Mutational analysis of a nanobody designed against a YlxR domain-containing protein

The target was a bacterial YlxR domain-containing protein with the sequence: MSKGKKTPLRKCVVTQEMVPKQQLIRIVRNKEGEIFVDETGKKNGRGAYVKSDASVIETARQKNSLAQQLKANVTDDIYEQLLQIVQGKQNG

The starting nanobody, numbered sequentially rather than by an antibody scheme, was: QLQLVESGGGLVQAGGSLRLSCTASGSTVRMGWFRQGPGKEREFVAVILVRSGPQYYVDSVKGRFTISRDNAKNTLYLQMNSLKSEDTAVYYCAAVSARDTTYYYWGKGTRVTVSS

Co-folded model of the target and the binder:
Amino acid sequence: MSKGKKTPLRKCVVTQEMVPKQQLIRIVRNKEGEIFVDETGKKNGRGAYVKSDASVIETARQKNSLAQQLKANVTDDIYEQLLQIVQGKQNG
Amino acid sequence: QLQLVESGGGLVQAGGSLRLSCTASGSTVRMGWFRQGPGKEREFVAVILVRSGPQYYVDSVKGRFTISRDNAKNTLYLQMNSLKSEDTAVYYCAAVSARDTTYYYWGKGTRVTVSS
């Protein structure tokens, strides 16, 4: 649970739950159609949020939830980046 | 087309151990295990990123299950220790092919039953 300030909530594309933004990772499709992970929250484009949790990320892969939300194919390297972010947060 | 063949399932008493195996017919960039318990949706268990090597687990199996891979045999393993009745499920091998990373391929599954 977040401490201190009011925290913006966003919907996780997998669980459909409104979750504090700090617990989510944003994936964006830009106007050129490129898909990338947006760790800053400042990248322009159509966004989707997934909870920063390995089980949720693998469920997104299984159900193709990101591709459905972003209306584009999502290659495996995006999911690898998401898992690495989760691992880095657990180590940090 | 990538083919996956699982083995190693069976009946085991609670507290016991099993080792599942999955052999892939071609190159993969990701391999993992999912399971489907009675009346439940398929859920993630563990994954290994083949090129970089990191392993990830669902929280409920951490410390009890170990995923590993033998590159020479193109074989994925899941060592399951301290088994509980809630681990009862059909376990599916899953992989992403190196030739086209937009598809998940699935095995037929291997049944694990944990009795009290």
């Amino acid at each position: 649970m977040s401490k201190g300030k009011k925290t913006p909530l966003r919907k996780c594309v997998v669980t459909q739950e409104m979750v504090p933004k700090q617990q989510l990772i944003r994936i964006v499709r830009n106007k050129e159609g490129e898909i990338f992970v947006d760790e800053t929250g400042k990248k322009n484009g159509r966004g989707a949020y997934v909870k920063s949790d390995a089980s949720v990320i693998e469920t997104a892969r299984q159900k193709n939830s990101l591709a459905q939300q972003l209306k584009a194919n999502v290659t495996d390297d995006i999911y690898e980046q998401l898992l690495q972010i989760v691992q880095g947060k657990q180590n940090g | 087309q990538l083919q996956l063949v699982e083995s190693g399932g069976g009946l085991v008493q609670a507290g016991g151990s099993l080792r599942l195996s999955c052999t892939a017919s071609g190159s993969t960039v990701r391999m993992g295990w999912f399971r489907q318990g009675p009346g439940k949706e398929r859920e993630f268990v563990a994954v290994i990123l083949v090129r970089s090597g990191p392993q990830y687990y669902v929280d409920s199996v951490k410390g009890r299950f170990t995923i590993s891979r033998d590159n020479a045999k193109n074989t994925l393993y899941l060592q399951m220790n301290s088994l509980k009745s809630e681990d009862t499920a059909v376990y599916y091998c899953a992989a992403v092919s190196a030739r086209d990373t937009t598809y998940y391929y699935w095995g037929k599954g291997t049944r694990v039953t944990v009795s009290s």

All structures and binding effects described here, however plausible, were computed rather than measured.

Round 1 introduced Y56Q at the end of the nanobody's CDR2, and predicted binding was weaker. An aromatic ring gave way to a flexible polar amide. Neither the starting design nor the variant could be placed reliably on the target, so no contact explained the difference. The starting design remained the template, meaning the best design so far and the one mutated next.

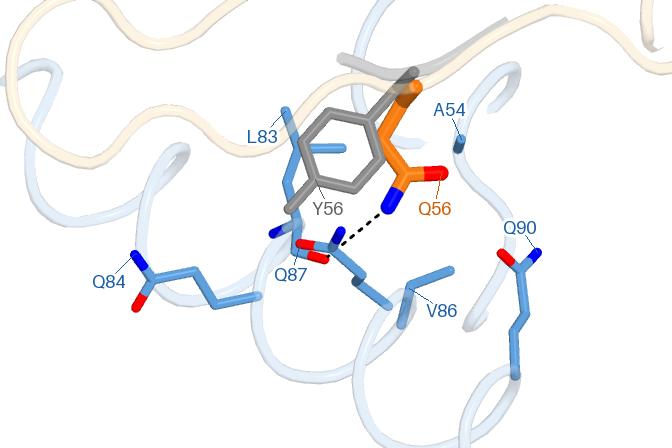
Y56Q, with the old side chain in gray, the new one in orange and target residues, including Ala54, Leu83 and Gln87, in blue. Here and below, any dashes link polar atoms that lie close in one sampled model; the text goes by what most predictions agree on, which may be fewer bonds.

In round 2, L49M in CDR2 together with Y56G had a negative predicted effect. Methionine kept position 49 hydrophobic, whereas glycine removed the side chain at 56. The binding mode was still uncertain, leaving no structural explanation, and the template was unchanged.

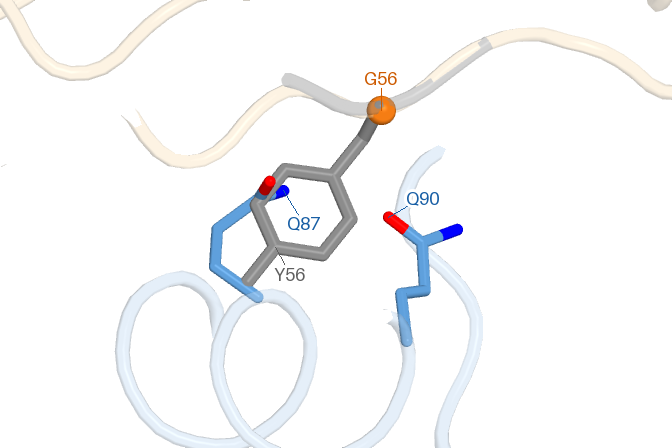
Y56G near target Gln87 and Gln90, with the old binder overlaid on the new pose.

Round 3 tested L49P alone and gave a better predicted binder, which became the template. The nanobody now adopted a well-defined pose, although its Pro49 made no persistent contact with the target. Because proline restricts the backbone, the benefit may have been indirect, with CDR2 held in a shape suited to binding.

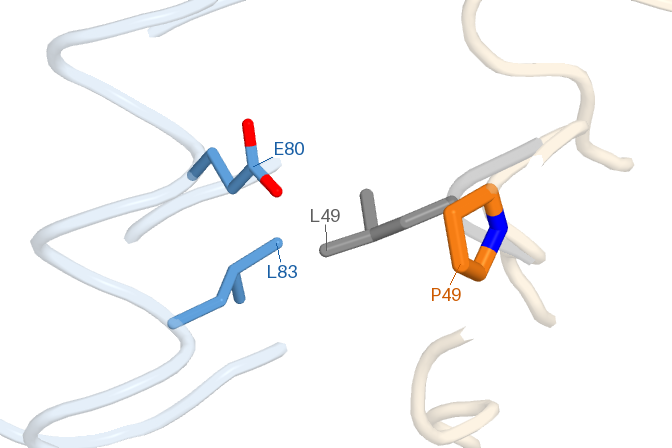
L49P beside target Glu80 and Leu83.

Round 4 combined Y56Q with the CDR3 mutations T102I and Y104W, and the set was predicted to be severely damaging. In the template, binder Tyr56 packed against target Ala54, Leu83 and Gln87 and hydrogen-bonded to the Leu83 backbone. Binder Thr102 lay against target loop residues Asn73 and Thr75, while binder Tyr104 hydrogen-bonded to target Glu58 and Arg61. The variant had no dependable pose and was discarded. With three contact sites altered, no single mutation could be blamed.

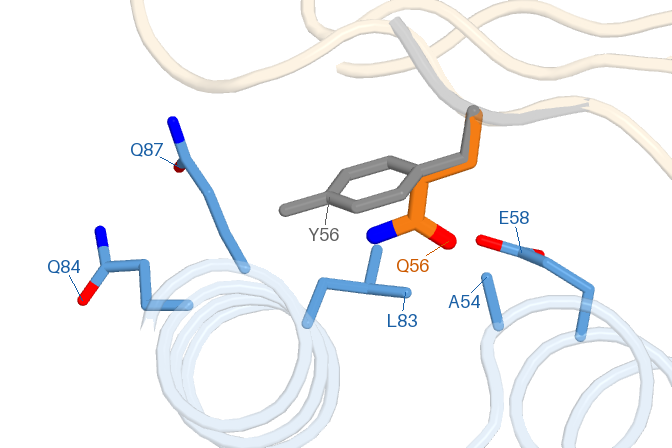
Y56Q overlaid on the earlier pose, near target Ala54, Glu58, Leu83 and Gln87.

With R99S, T101P and T102S in round 5, predicted binding was much weaker, and the template was kept. Binder Arg99 had no lasting contact, but Thr101 packed against target Asp76 and hydrogen-bonded to its backbone. Proline has neither a hydroxyl nor a backbone NH, and serine at 102 lacks threonine's methyl group. A looser hold by CDR3 in this background might explain why the variant could not be positioned reliably.

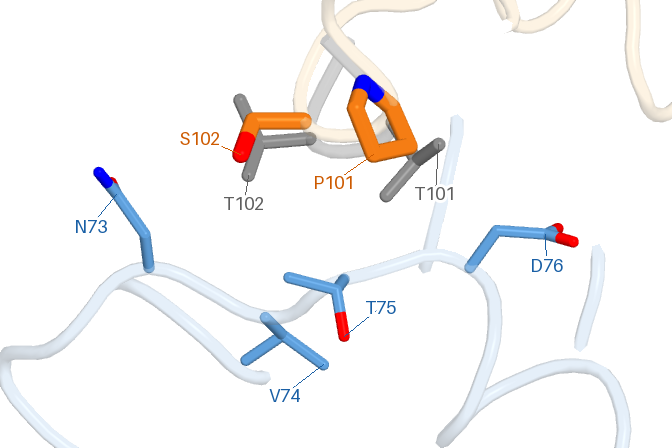
T101P and T102S overlaid on the earlier pose, beside target Asn73, Val74, Thr75 and Asp76.

Round 6, Y56N, was far inferior by the score and was not retained. This mutation alone left the binding mode unresolved. The short asparagine probably could not cover the helical patch of target Ala54, Leu83 and Gln87 as the tyrosine ring had.

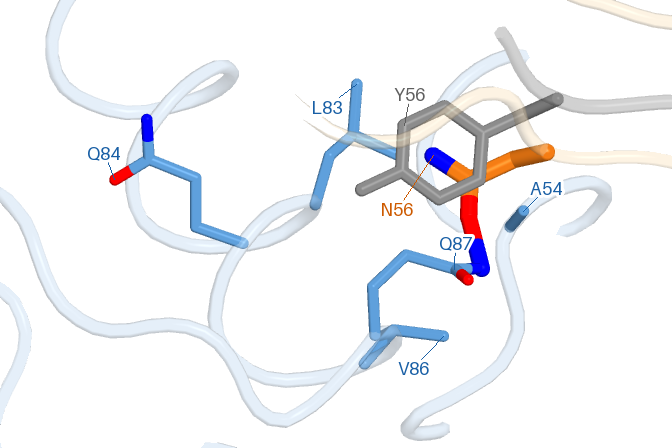
Y56N among target Ala54, Leu83, Gln84, Val86 and Gln87.

Round 7 paired P54N with R99S, and the predicted effect was positive. Binder Pro54 in CDR2 had rested on target Gln87, whereas Asn54 only grazed target Glu80, and neither residue at 99 engaged the target steadily. The backbone of binder Thr101 gained a hydrogen bond to target Arg61, while binder Tyr104 lost its own. Binder Tyr56 also lost its contact with target Ala54 and its bond to the Leu83 backbone. These shifts did not clearly explain the gain. Both mutations joined L49P in the template.

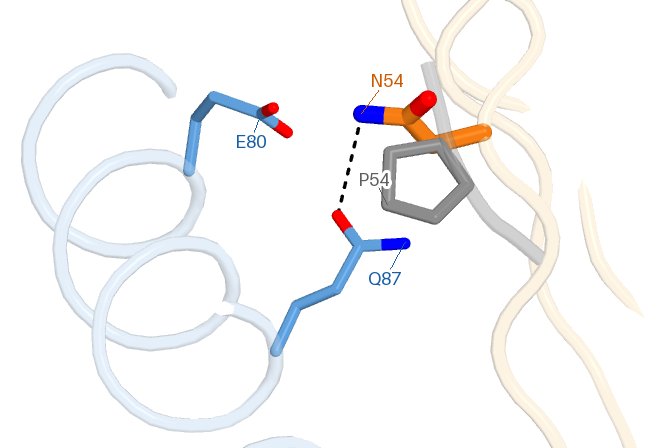
P54N near target Glu80 and Gln87.

In round 8, the reversion P49L with N54A produced a much poorer predicted binder, which was set aside. In the template, binder Pro49 now packed against target Glu80, which Asn54 touched lightly, but the variant had no trustworthy pose. This was consistent with the role of proline inferred in round 3, although N54A may have contributed.

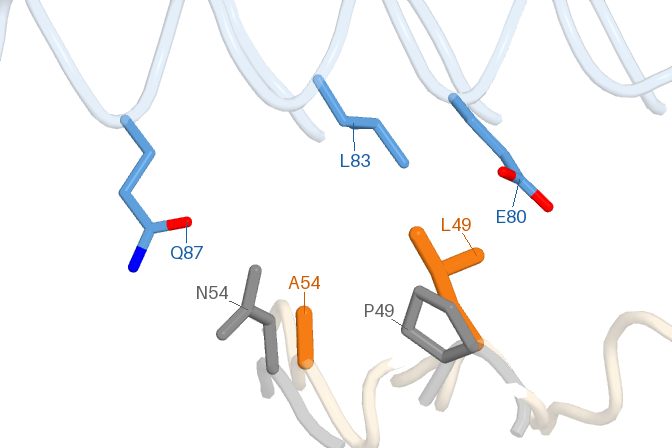
P49L and N54A beside target Glu80, Leu83 and Gln87.

Round 9 applied R30F, N54L and Y56G, with a strongly negative predicted effect. Binder Arg30, at the end of CDR1, had formed salt bridges with target Asp76 and Glu80, despite lying near the target's positively charged Arg61. Phenylalanine cannot pair with those acids, leucine removed the binder's amide near Glu80, and glycine left nothing to cover target Leu83 and Gln87. Any of these could have cost the variant its defined pose, and none was kept.

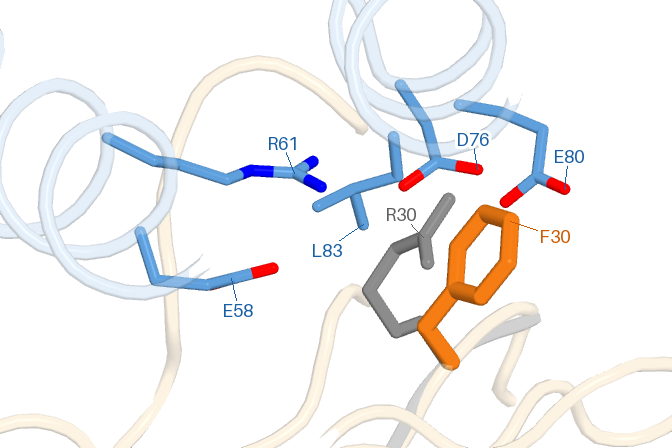
R30F overlaid on the earlier pose, near target Glu58, Arg61, Asp76 and Glu80.

The round 10 mutations, T101P, T102S and Y103R, were predicted to be tolerated, with essentially no net change. Binder Pro101 gave up the contacts with target Asp76 but kept the backbone hydrogen bond to target Arg61. Binder residues 102 and 103 left target Asn73 and made only glancing contacts. Binder Arg30 exchanged its salt bridge to target Glu80 for one to Glu58, and binder Ser52 and Asn54 gained hydrogen bonds to Glu80. These may have offset the losses, which included binder Val29 on target Asp76 and the salt bridge from binder Glu41 to target Lys63. The template stayed as it was.

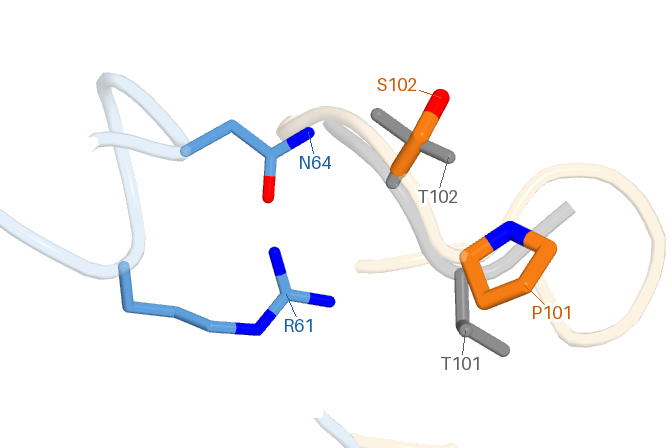
T101P and T102S near target Arg61 and Asn64, with the old binder overlaid on the new pose.

Predicted binding was weaker in round 11, which tested T102S with Y103H. Binder Thr102 had packed against target Asn73, and Tyr103 had brushed target Asn64 and Asn73, but neither replacement held a contact. The rest of the interface shifted as in round 10, so that rearrangement alone did not account for the decline. The pair was dropped.

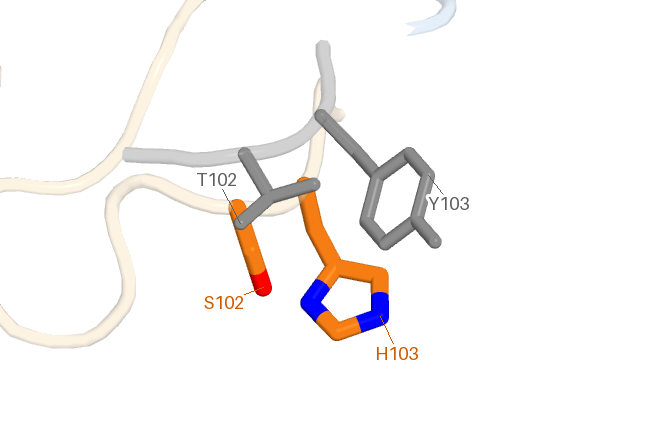
T102S and Y103H, with the old binder overlaid on the new pose and no target residue near enough to draw.

Round 12 made the single mutation Y56H, which was predicted to be highly damaging and was not adopted. No reliable pose remained. Histidine is aromatic but smaller and more polar than tyrosine, and in this template it apparently could not sustain the packing on target Leu83 and Gln87.

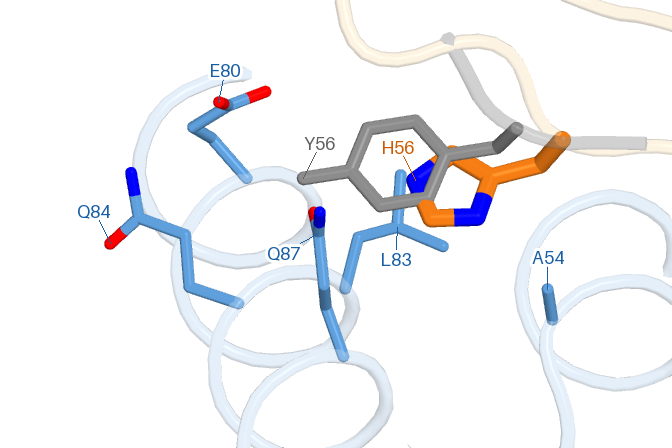
Y56H among target Ala54, Glu80, Leu83, Gln84 and Gln87.

Round 13 combined Q55S, Y56H and Y103R, and predicted binding was much stronger. Binder His56 packed against target Ala54 as well as Leu83 and Gln87, and binder Ser55 skimmed Gln87, where glutamine had made no steady contact. Binder Arg103 lost the tyrosine's faint contacts. Elsewhere, binder Asn54 settled on target Gln87 and binder Val96 on target Asp76, while binder Arg42 left target Gln62 and binder Thr101 lost its bond to target Arg61. Given round 12, the effect of histidine evidently depended on one or both accompanying mutations. Possibly the smaller neighbor at 55 let CDR2 sit closer to the helix. All three entered the template.

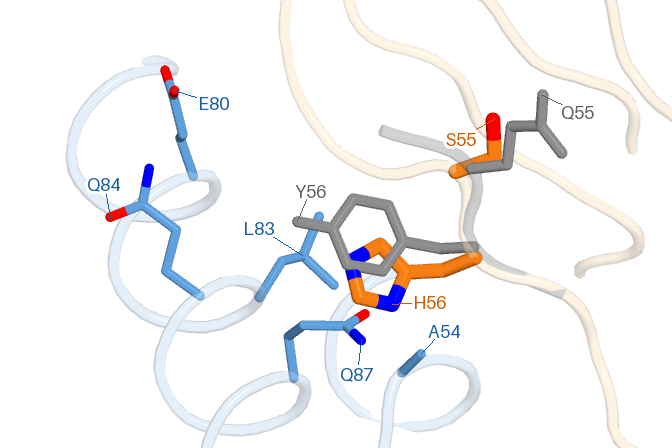
Y56H and Q55S near target Ala54, Leu83 and Gln87.

In round 14, V96N with T102S was far inferior by the score, and the template stood. Binder Val96 had supplied nonpolar packing against target Asp76, and Thr102 had fitted against target Asn73 and Thr75. Both mutations reduced the nonpolar surface of CDR3, which may be why the placement of the variant became uncertain.

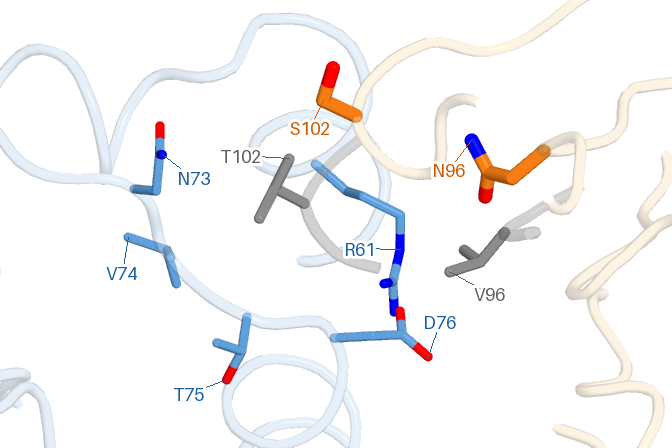
T102S and V96N beside target Arg61, Asn73, Thr75 and Asp76.

Round 15 introduced R30M, N54G and H56Y and yielded a poorer predicted binder. Binder Met30 packed against target Arg61 and Glu80, avoiding the repulsion from Arg61 but forfeiting the salt bridges to Asp76 and Glu80. Binder Gly54 lost contact with target Gln87. The restored Tyr56 covered target Leu83 and Gln87 and hydrogen-bonded to the latter, but missed target Ala54. Lost charge pairing was a plausible cause, though not an isolated one, and the mutations were not carried forward.

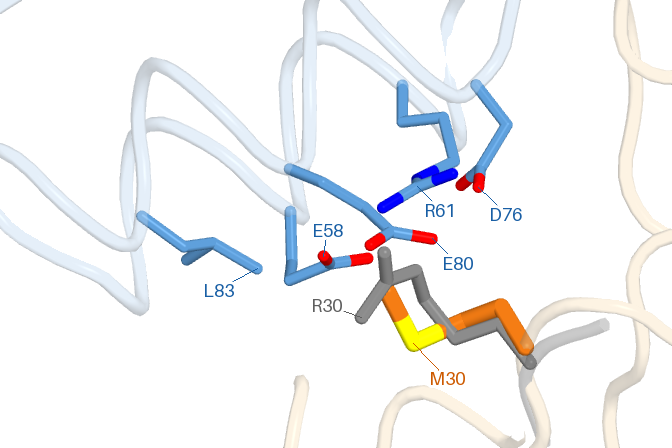
R30M among target Glu58, Arg61, Asp76, Glu80 and Leu83.

For R30S, T101R and Y104F in round 16, the predicted effect was strongly negative. The nanobody moved to a different pose, in which its Ser30 and Phe104 had no stable partners. Binder Arg101 formed a salt bridge with target Glu80 in place of threonine's contacts with target Asp76. That ion pair apparently could not make up for the lost interactions, and the template was retained.

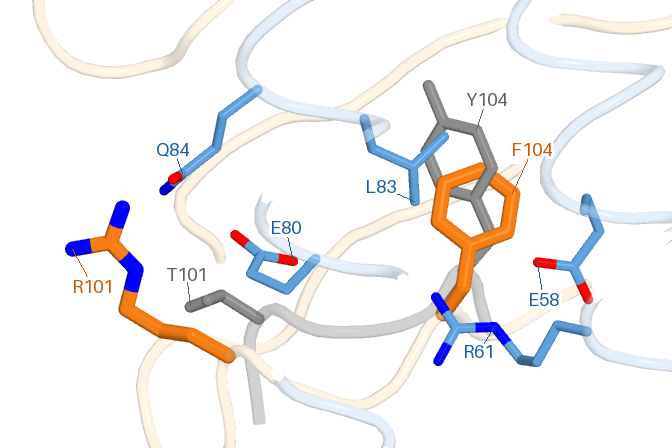
T101R and Y104F near target Glu58, Arg61 and Glu80, with the old binder overlaid on the new pose.

Round 17, S55F, was inferior by the score and was rejected. Like serine, the phenylalanine made only marginal contact with target Gln87. Binder Arg42 regained target Gln62, and binder Ser52 and His56 gained hydrogen bonds to target Glu80 and the Leu83 backbone, respectively. The contacts therefore did not explain the decline, although a bulky ring with little to pack against may have been unfavorable.

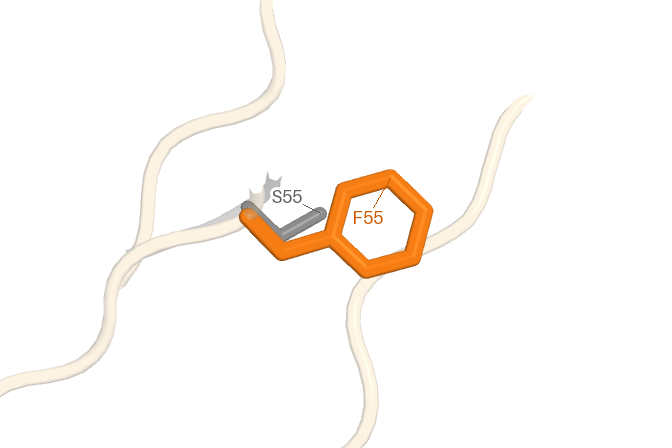
S55F, with no target residue close enough to be shown.

Round 18 tested T102K and Y104K, and predicted binding was far weaker. Binder Lys102 kept target Asn73 but lost Thr75. Binder Lys104 packed against target Arg61 and Gln62 and hydrogen-bonded to Asn64 and the Arg61 backbone, replacing tyrosine's bonds to the Glu58 and Arg61 side chains. Binder Arg30 shifted from target Asp76 toward Glu58 and Arg61, binder Val29 also left Asp76, and binder Glu41 lost its salt bridge to target Lys63. Added positive charge beside target Arg61 may have unsettled the interface. Neither lysine was kept.

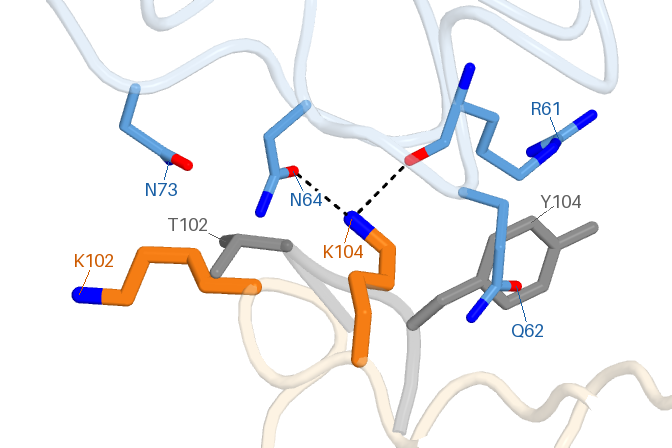
Y104K and T102K near target Arg61, Gln62, Asn64 and Asn73, with the old binder overlaid on the new pose.

In round 19, Y104F alone was predicted to be severely damaging, leaving the template unchanged. Binder Tyr104 had packed against target Arg61 and hydrogen-bonded to it and to Glu58. Removing only the hydroxyl left no dependable pose, suggesting that the ring was insufficient without its hydrogen bonding.

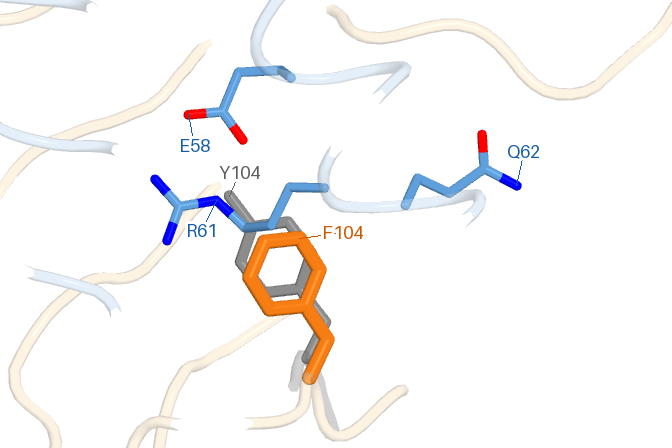
Y104F overlaid on the earlier pose, beside target Glu58, Arg61 and Gln62.

The best design overall came from round 13 and was a far better predicted binder than the start. It carried L49P, P54N, Q55S, Y56H, R99S and Y103R, giving the sequence: QLQLVESGGGLVQAGGSLRLSCTASGSTVRMGWFRQGPGKEREFVAVIPVRSGNSHYVDSVKGRFTISRDNAKNTLYLQMNSLKSEDTAVYYCAAVSASDTTRYYWGKGTRVTVSS

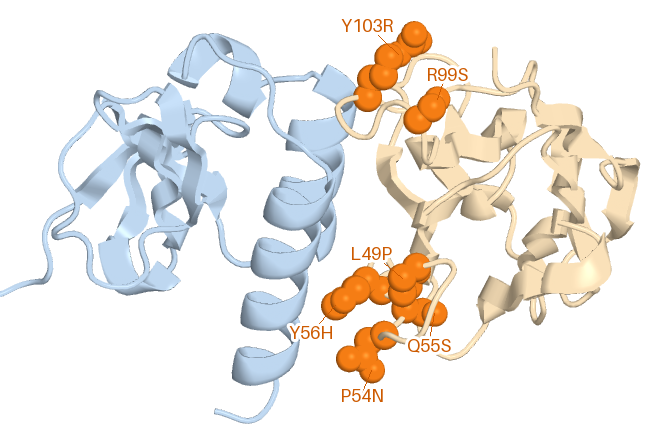
The final complex, with the target in pale blue, the binder in pale orange and side chains that differ from the start as orange spheres.

Overall, the predictions favored a binder that matched both the charged and the nonpolar patches of the target's helices. They most clearly supported tyrosine at binder position 104, hydrogen-bonding to target Glu58 and Arg61, and an aromatic ring at 56 over target Ala54, Leu83 and Gln87. Histidine served there only alongside binder Ser55 and Arg103. Proline at 49 was preferred to leucine, probably for loop shape. Evidence from combined mutations also favored binder Arg30 against target Asp76 and Glu80, binder Asn54 on target Gln87, and the compact, branched Val96, Thr101 and Thr102 along the target stretch from Asn73 to Asp76. Binder framework residues Phe34, Phe44, Val47 and Trp106 packed around target Glu58 and Gln62, and binder Glu41 paired with target Lys63, but these were never varied.

The predictions disfavored phenylalanine at binder position 55 or 104 and amide side chains at 56. They also disfavored combinations that placed glycine at 56, removed the charge at 30 or put lysines at 102 and 104, although a mutation predicted to be damaging in one background could be accepted in another.